# Shaping a minibinder against ribosomal protein L7ae

A phenylalanine on a β-strand marked this site on the 50S ribosomal protein L7ae from Eubacteriales, with two loop aspartates nearby and a largely nonpolar helical surface alongside. All structures and binding effects described here came from computation, and none was measured.

Target sequence: MLSIATKAGKTVTGEFSTEKAVKEGKAYLVIVADDASDNTKKKFQNMCDYYHVAIRFFADKNSLGNACGKEFRANLAVIDEGLAKAVVKQIDCLNNLEV

Starting minibinder, 94 residues: SMSIKEMEEMLKKLQKLQNEVARSGKLTEEQAKELLRYAIILAKNLKMKIEFLPSEEEIEKLVKDEESARELFFHFVLIGYAIKKKVIKKMKNQ

Predicted complex (target, then binder):
């Protein structure tokens, strides 16, 4: 078994890590890339509904990777409540910008 | 006002800068101010009201701490994506 010592951050990424954070009650927000597969979107939507975790479909795989300092990432979980609230507010404002 | 082609070219510059920051893992004060400049110009021409954009003074403070710099960059990435969607939408309305 590979043990990974990860410095405490406010996000986790990777399908396994994101799922684990949701199931363990550590995730406050899941972001799934708009260009993720329909199967991936449905999986995370169903999981977040079951565990009562906020989910947003926003960004693309390149952008989510960049946000985490990684290459392409289809999803991430925000594990800090303050950051999650700020990010949700920002996404919702950005999605509703028409004058 | 900017043409759609001019906005597309500025968006490419914004994306290139974001990729550069992600690759280096560091967000400098100069890079953050340039990202802010691109966001303000594009948002104005796209008629987007982006709340919670930092002032240049706030950027100077935020980039001094590695954690706040990463959070600032995270927010810039989200803004950049929203701008990209709007530019693409305008291109399709032709």
């Amino acid at each position: 078994m590979l043990s990974i010592a990860t410095k405490a951050g406010k996000t986790v990424t990777g399908e396994f890590s994101t799922e684990k954070a949701v199931k363990e009650g550590k995730a406050y927000l899941v972001i799934v890339a708009d260009d993720a597969s329909d199967n991936t979107k449905k999986k995370f939507q169903n999981m977040c509904d079951y565990y009562h975790v906020a989910i947003r479909f926003f960004a693309d795989k390149n952008s989510l990777g960049n946000a985490c300092g990684k290459e392409f990432r289809a999803n991430l979980a925000v594990i800090d409540e303050g950051l999650a609230k700020a990010v949700v507010k920002q996404i919702d404002c950005l999605n509703n910008l028409e004058v | 006002s900017m043409s759609i082609k001019e906005m597309e070219e500025m968006l490419k510059k914004l994306q290139k800068l974001q990729n550069e920051v992600a690759r280096s893992g560091k967000l400098t004060e100069e890079q953050a101010k340039e990202l802010l400049r691109y966001a303000i110009i594009l948002a104005k021409n796209l008629k987007m009201k982006i709340e919670f954009l930092p002032s240049e003074e706030e950027i100077e403070k935020l980039v001094k701490d590695e954690e706040s710099a990463r959070e600032l960059f995270f927010h810039f990435v989200l803004i950049g994506y929203a701008i990209k969607k709007k530019v693409i939408k305008k291109m399709k309305n032709q």

The binder's helix 4 supplied most of the starting interface, with its L78 and Y81 lying against target F58. Helix 1 and a loop added contacts at the edges. Every mutation below was in the binder, and each candidate was built from and compared with the working design, meaning the best one so far.

## 1. N19E/E51L

N19 in helix 1 hydrogen-bonded to target N62 and N66, while E51 in the loop grazed target C93. The candidate ranked about level with the working design and was not kept. L51 packed against target K89 and C93 and made a backbone hydrogen bond to Q90, but E19 lost both hydrogen bonds. Gains and losses may have cancelled.

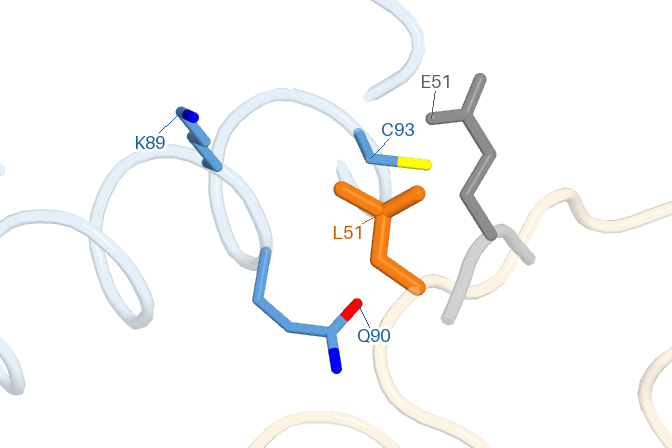
E51L beside target K89, Q90 and C93, with the old side chain gray, the new one orange and target residues blue. Each close-up shows one of several predicted models, with close polar atoms joined by dashes; some don't hold up in repeat predictions, and the text doesn't count them.

## 2. F52A/E71I/F74V

Loop residue F52 rested on target K89. In helix 4, E71 formed a salt bridge with target K10 and touched L83, and F74 covered target A67, L76 and V87. This candidate ranked far lower, and no reliable binding pose emerged. Removing two aromatic rings and a charge pair together probably stripped away too much.

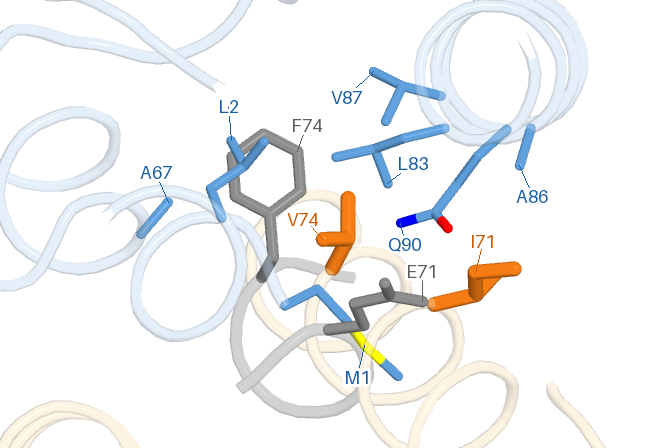
F74V and E71I near target A67, L83, A86 and V87.

## 3. N19T/E51W

These mutations again replaced N19, the partner of target N62 and N66, and E51, at the edge of target C93. The pair was predicted to be very damaging. W51 reached target C93, but the binder shifted, its F52 left target K89, and T19 only brushed target N66. The bulky indole may have fitted poorly, though its effect was not isolated.

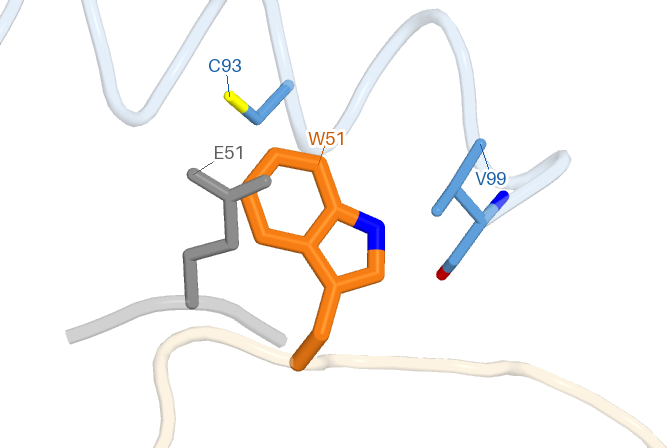
E51W with target C93 and V99.

## 4. N19E/E67D

Here the change at N19, which bonded to target N62 and N66, was paired with shortening E67, a helix 4 residue in faint contact with target K10. The ranking hardly moved, so the starting design stayed. E19 touched the asparagines only lightly and D67 had no steady partner, suggesting that neither original contact was essential.

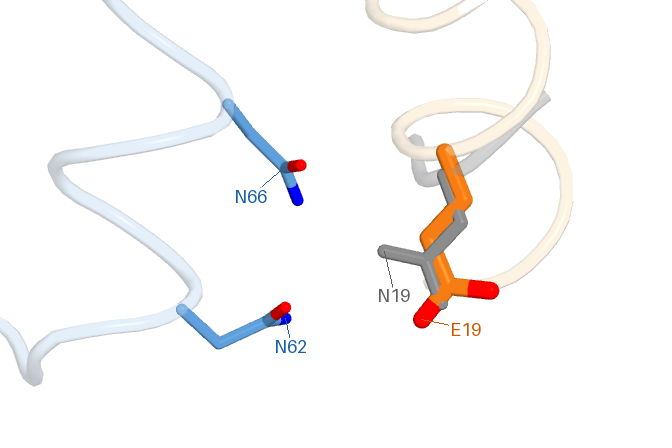
N19E facing target N62 and N66.

## 5. Q18A/A82E

Q18 in helix 1 skimmed target N66, and A82 in helix 4 sat against target L94. The result ranked far worse and could not be placed confidently on the target. Since Q18 made so little contact, the likelier cause was a long, charged glutamate pushed into a tight nonpolar spot.

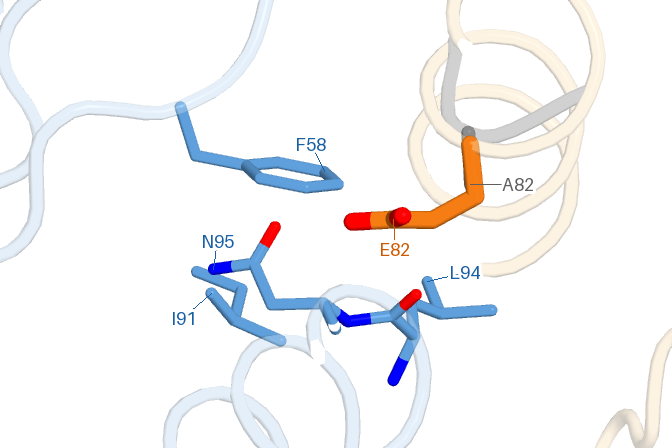
A82E laid onto the earlier design's pose, near target F58, I91 and L94.

## 6. I50Y/Y81L/A82M

Loop residue I50 lightly touched target L94 and L97, and A82 leaned on that same L94. Y81 hydrogen-bonded to target D34 while lying across D34, F58, A59 and D60. Changing all three was predicted to be severely damaging, with no dependable pose. Leucine lacked tyrosine's ring and hydroxyl, and the two enlarged side chains may have added crowding.

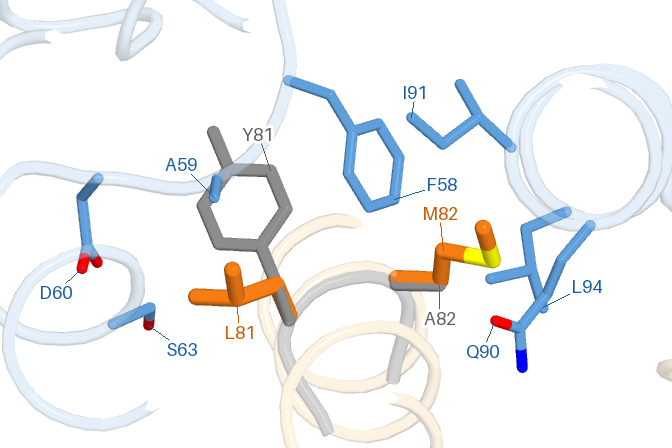
Y81L and A82M laid onto the earlier design's pose, near target F58, D60 and L94.

## 7. E67K/Y81M

E67 lay just within reach of target K10, and Y81 linked target D34 to the F58–D60 stretch. The candidate ranked much lower, and its placement was uncertain. Methionine probably could not replace the flat, hydrogen-bonding tyrosine, although repulsion between the new lysine and target K10 could also have contributed.

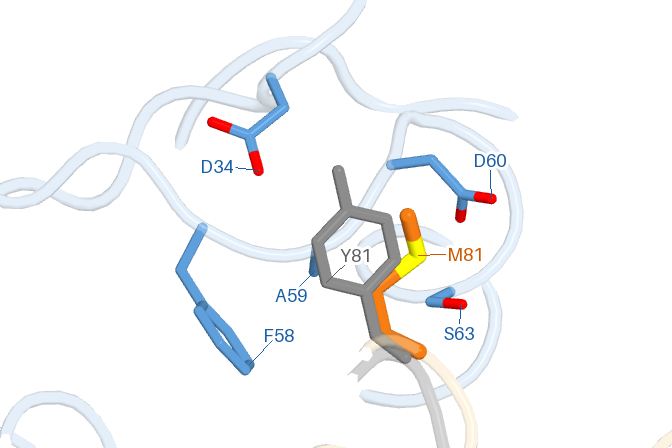
Y81M among target D34, F58, A59 and D60.

## 8. F74W/L78F/Y81R

Three helix 4 residues changed: F74 on target A67, L76 and V87, L78 on target F58 and Q90, and Y81 on target D34 and F58–D60. The combination ranked far worse and gave no trustworthy pose. Arginine could in principle pair with the aspartates, but losing the tyrosine while enlarging two central side chains likely spoiled the fit.

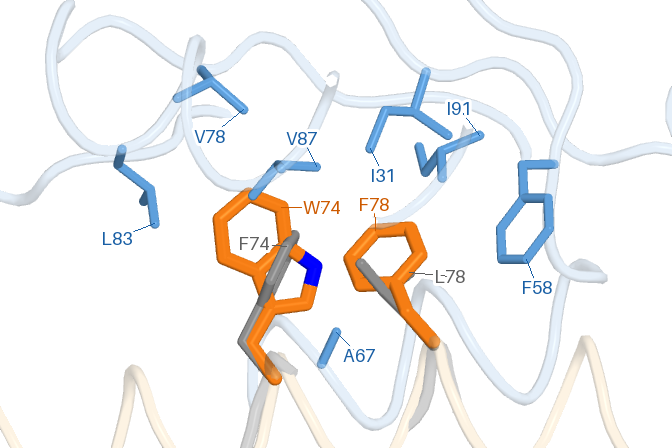
F74W and L78F laid onto the earlier design's pose, near target I31, F58, A67 and V87.

## 9. I40A/E51L/H75M

I40 in helix 2 had no steady target contact, and E51 grazed target C93. H75 in helix 4 lay on target A86, V87 and Q90, hydrogen-bonding to the last. This candidate ranked higher and became the working design.

M75 kept the histidine's packing partners without its hydrogen bonds. L51 settled on target K89, Q90 and C93 and made a backbone hydrogen bond to Q90, while A40 stayed off the interface. Nonpolar side chains plausibly suited this face of the target helix. E51L had brought no net gain alongside N19E, however, so no single mutation could take the credit.

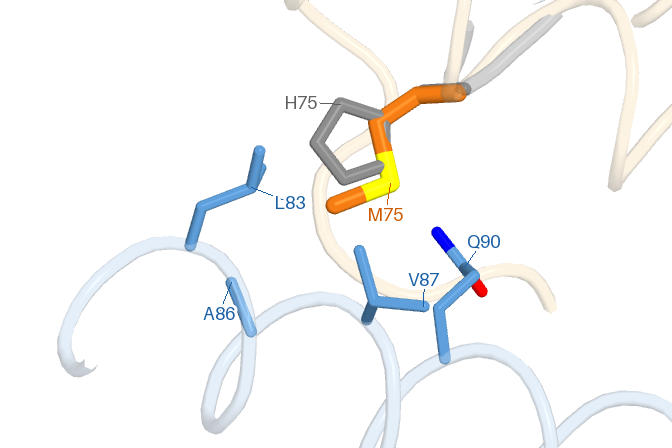
H75M against target L83, A86, V87 and Q90.

## 10. K47R/L78E/Y81K

Loop residue K47 had a glancing contact with target V99. L78 and Y81 both pressed on target F58, with the tyrosine also bonded to target D34. Against the new working design, this ranked far lower, with no convincing pose. Burying two charged side chains beside the target's phenylalanine was probably costly.

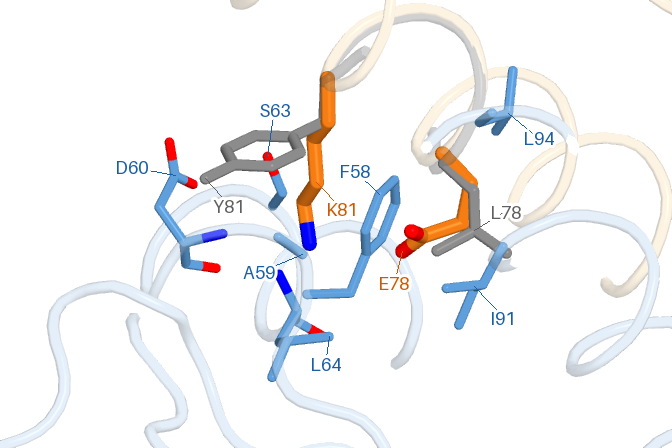
Y81K and L78E laid onto the earlier design's pose, near target F58, D60 and I91.

## 11. F52L/F74L/K85G

F52 now covered target A86, K89 and Q90, and F74 reached target I31, A67, L76 and V87. K85 in helix 4 brushed target D34 and N95. The set was predicted to be damaging. L52 lost target K89 and L74 made only light contacts, although binder F73 picked up target A67. Thinner packing, a helix loosened by glycine, or both could have explained the drop.

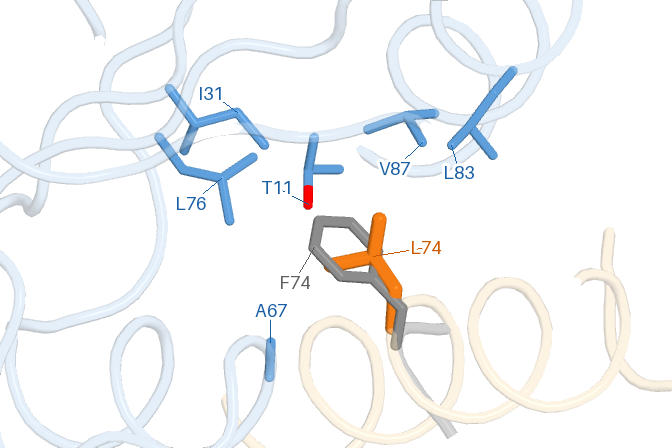
F74L near target I31, A67, L76 and V87.

## 12. N19E/A69S/A82G

N19 hydrogen-bonded to target N66, A69 in helix 4 had no steady target partner, and A82 touched target L94. The candidate ranked better, and all three mutations were carried forward.

G82 only skimmed target F58 and L94, but binder L78 gained packing on target V87 and binder K85 gained a hydrogen bond to target N95. Contacts with target L83 and I31 were lost. S69 had no steady contact and N19E had twice appeared in neutral candidates, so one plausible reading was that glycine let helix 4 settle more snugly.

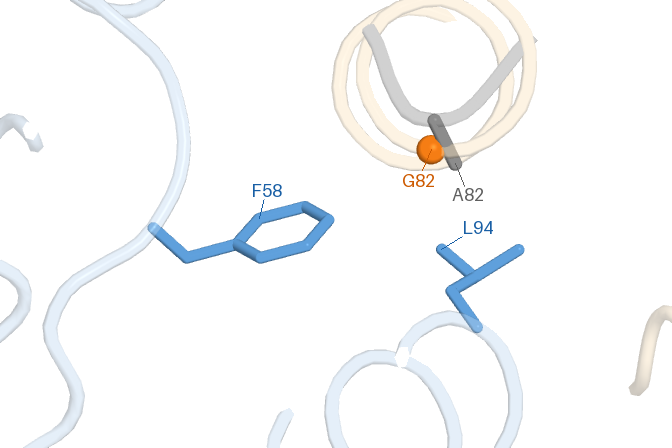
A82G beside target F58 and L94.

## 13. I50N/L78I/Y81W

I50 lay loosely along target Q90, C93 and L94, and L78 contacted target F58 and V87. Y81 lay on target F58–D60, hydrogen-bonding to D34 and the backbone of A59. The replacements ranked far worse. W81 still touched target F58 and A59 but made neither hydrogen bond, while I78 kept its predecessor's partners. The pose shifted, and binder L51 lost its backbone bond to target Q90. The larger ring may have displaced the binder.

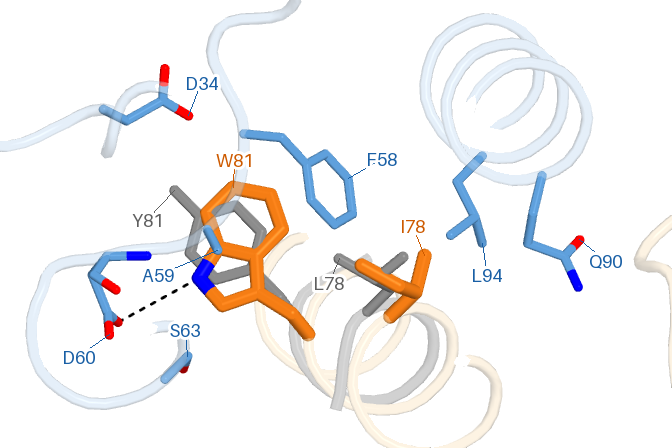
Y81W and L78I near target D34, F58, A59 and Q90.

## 14. A22G/F74L

A22 in helix 1 rested on target N66, and F74 on target A67, L76 and V87. This pair was predicted to be advantageous and entered the working design.

Both new residues touched the target only lightly, and the gains appeared elsewhere. Binder E19 hydrogen-bonded to target N62, E71 regained target L83, and F73 met target N66. Smaller side chains perhaps let their neighbours approach. F74L had also been part of the lower-ranking candidate 11, so the accompanying mutations and background apparently mattered.

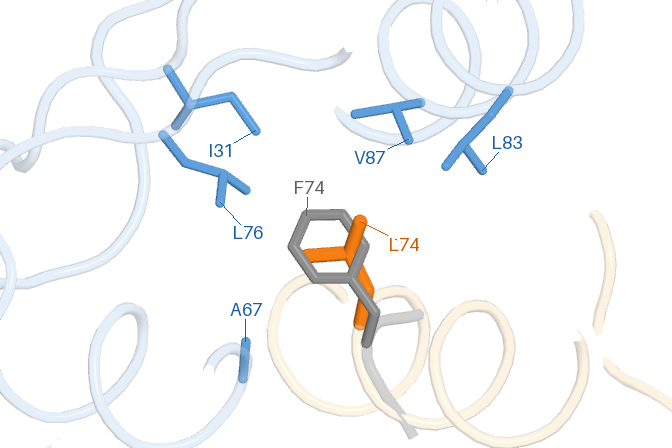
F74L with target A67, L76, L83 and V87.

## 15. L74Y/Y81I/K86N

L74 sat loosely over target A67, L76, L83 and V87, Y81 held target D34 and F58–D60, and K86 in helix 4 grazed target N96. The candidate ranked much lower and had no reliable pose. A β-branched isoleucine was probably a poor substitute at 81, and Y74 may have forced a hydroxyl into nonpolar surroundings.

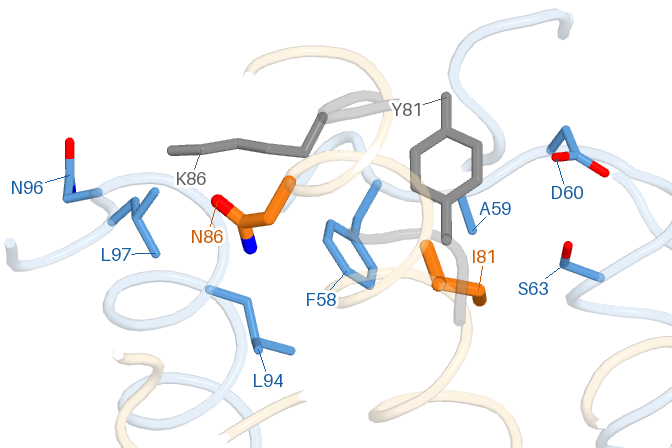
Y81I and K86N near target F58, D60, L94 and N96.

## 16. E19T/E67S/Y81F

Each old residue made a polar contact with the target: E19 a hydrogen bond to N62, E67 a salt bridge with K10, and Y81 a hydrogen bond to D34. The candidate ranked lower and was not kept. All three bonds disappeared, although F81 still lay on target F58, A59 and D60. The drop was smaller than in the other candidates that replaced Y81, suggesting that the six-membered ring did useful work. The hydroxyl's share could not be separated from the other losses.

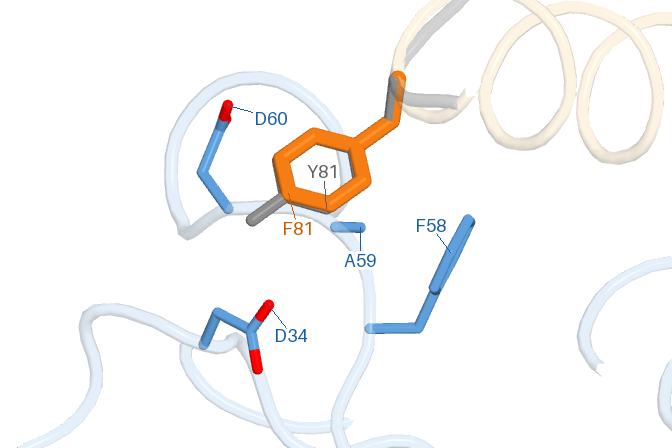
Y81F among target D34, F58, A59 and D60.

## The resulting design

Candidate 14 was the best overall. It carried N19E/A22G/I40A/E51L/A69S/F74L/H75M/A82G, ranked far higher than the start, and had a confidently predicted interface.

Final sequence: SMSIKEMEEMLKKLQKLQEEVGRSGKLTEEQAKELLRYAAILAKNLKMKILFLPSEEEIEKLVKDEESSRELFLMFVLIGYGIKKKVIKKMKNQ

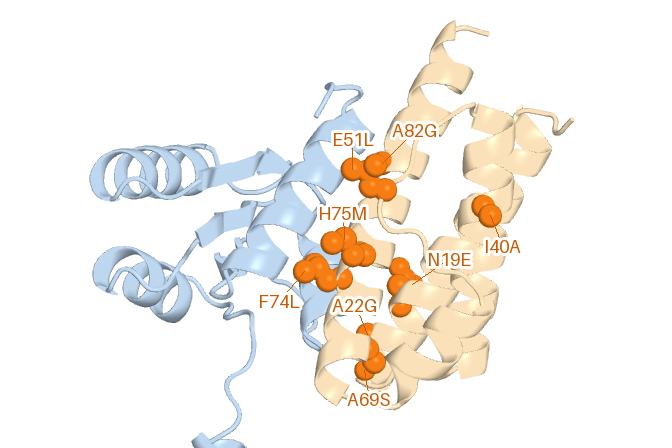
The final complex, with the target pale blue, the binder pale orange and side chains that differ from the start as orange spheres.

## What this target wanted from a binder

The predictions favored an interface carried by helix 4, with tyrosine at 81 lying on target F58–D60 and bonding to D34. Medium-sized nonpolar residues followed along the helix: L78 on target F58, V87 and I91, V77 on target S63 and A67, and M75 on target A86, V87 and Q90. In the loop, L51 and F52 covered the surface around target K89 and Q90. The best design also had glycines at 22 and 82 and leucine at 74, though none was tested alone.

At the rim, the favored design used complementary polar groups: E67 and E71 for target K10, K84 for target D60, E19 for target N62, and K85 for target N95.

The predictions disfavored every candidate that replaced Y81, as well as those with a charge at 78, a long side chain at 82, a larger aromatic at 74, tryptophan at 51, or both F52 and F74 trimmed together. Each warning came from combined mutations, with the one about Y81 recurring most often.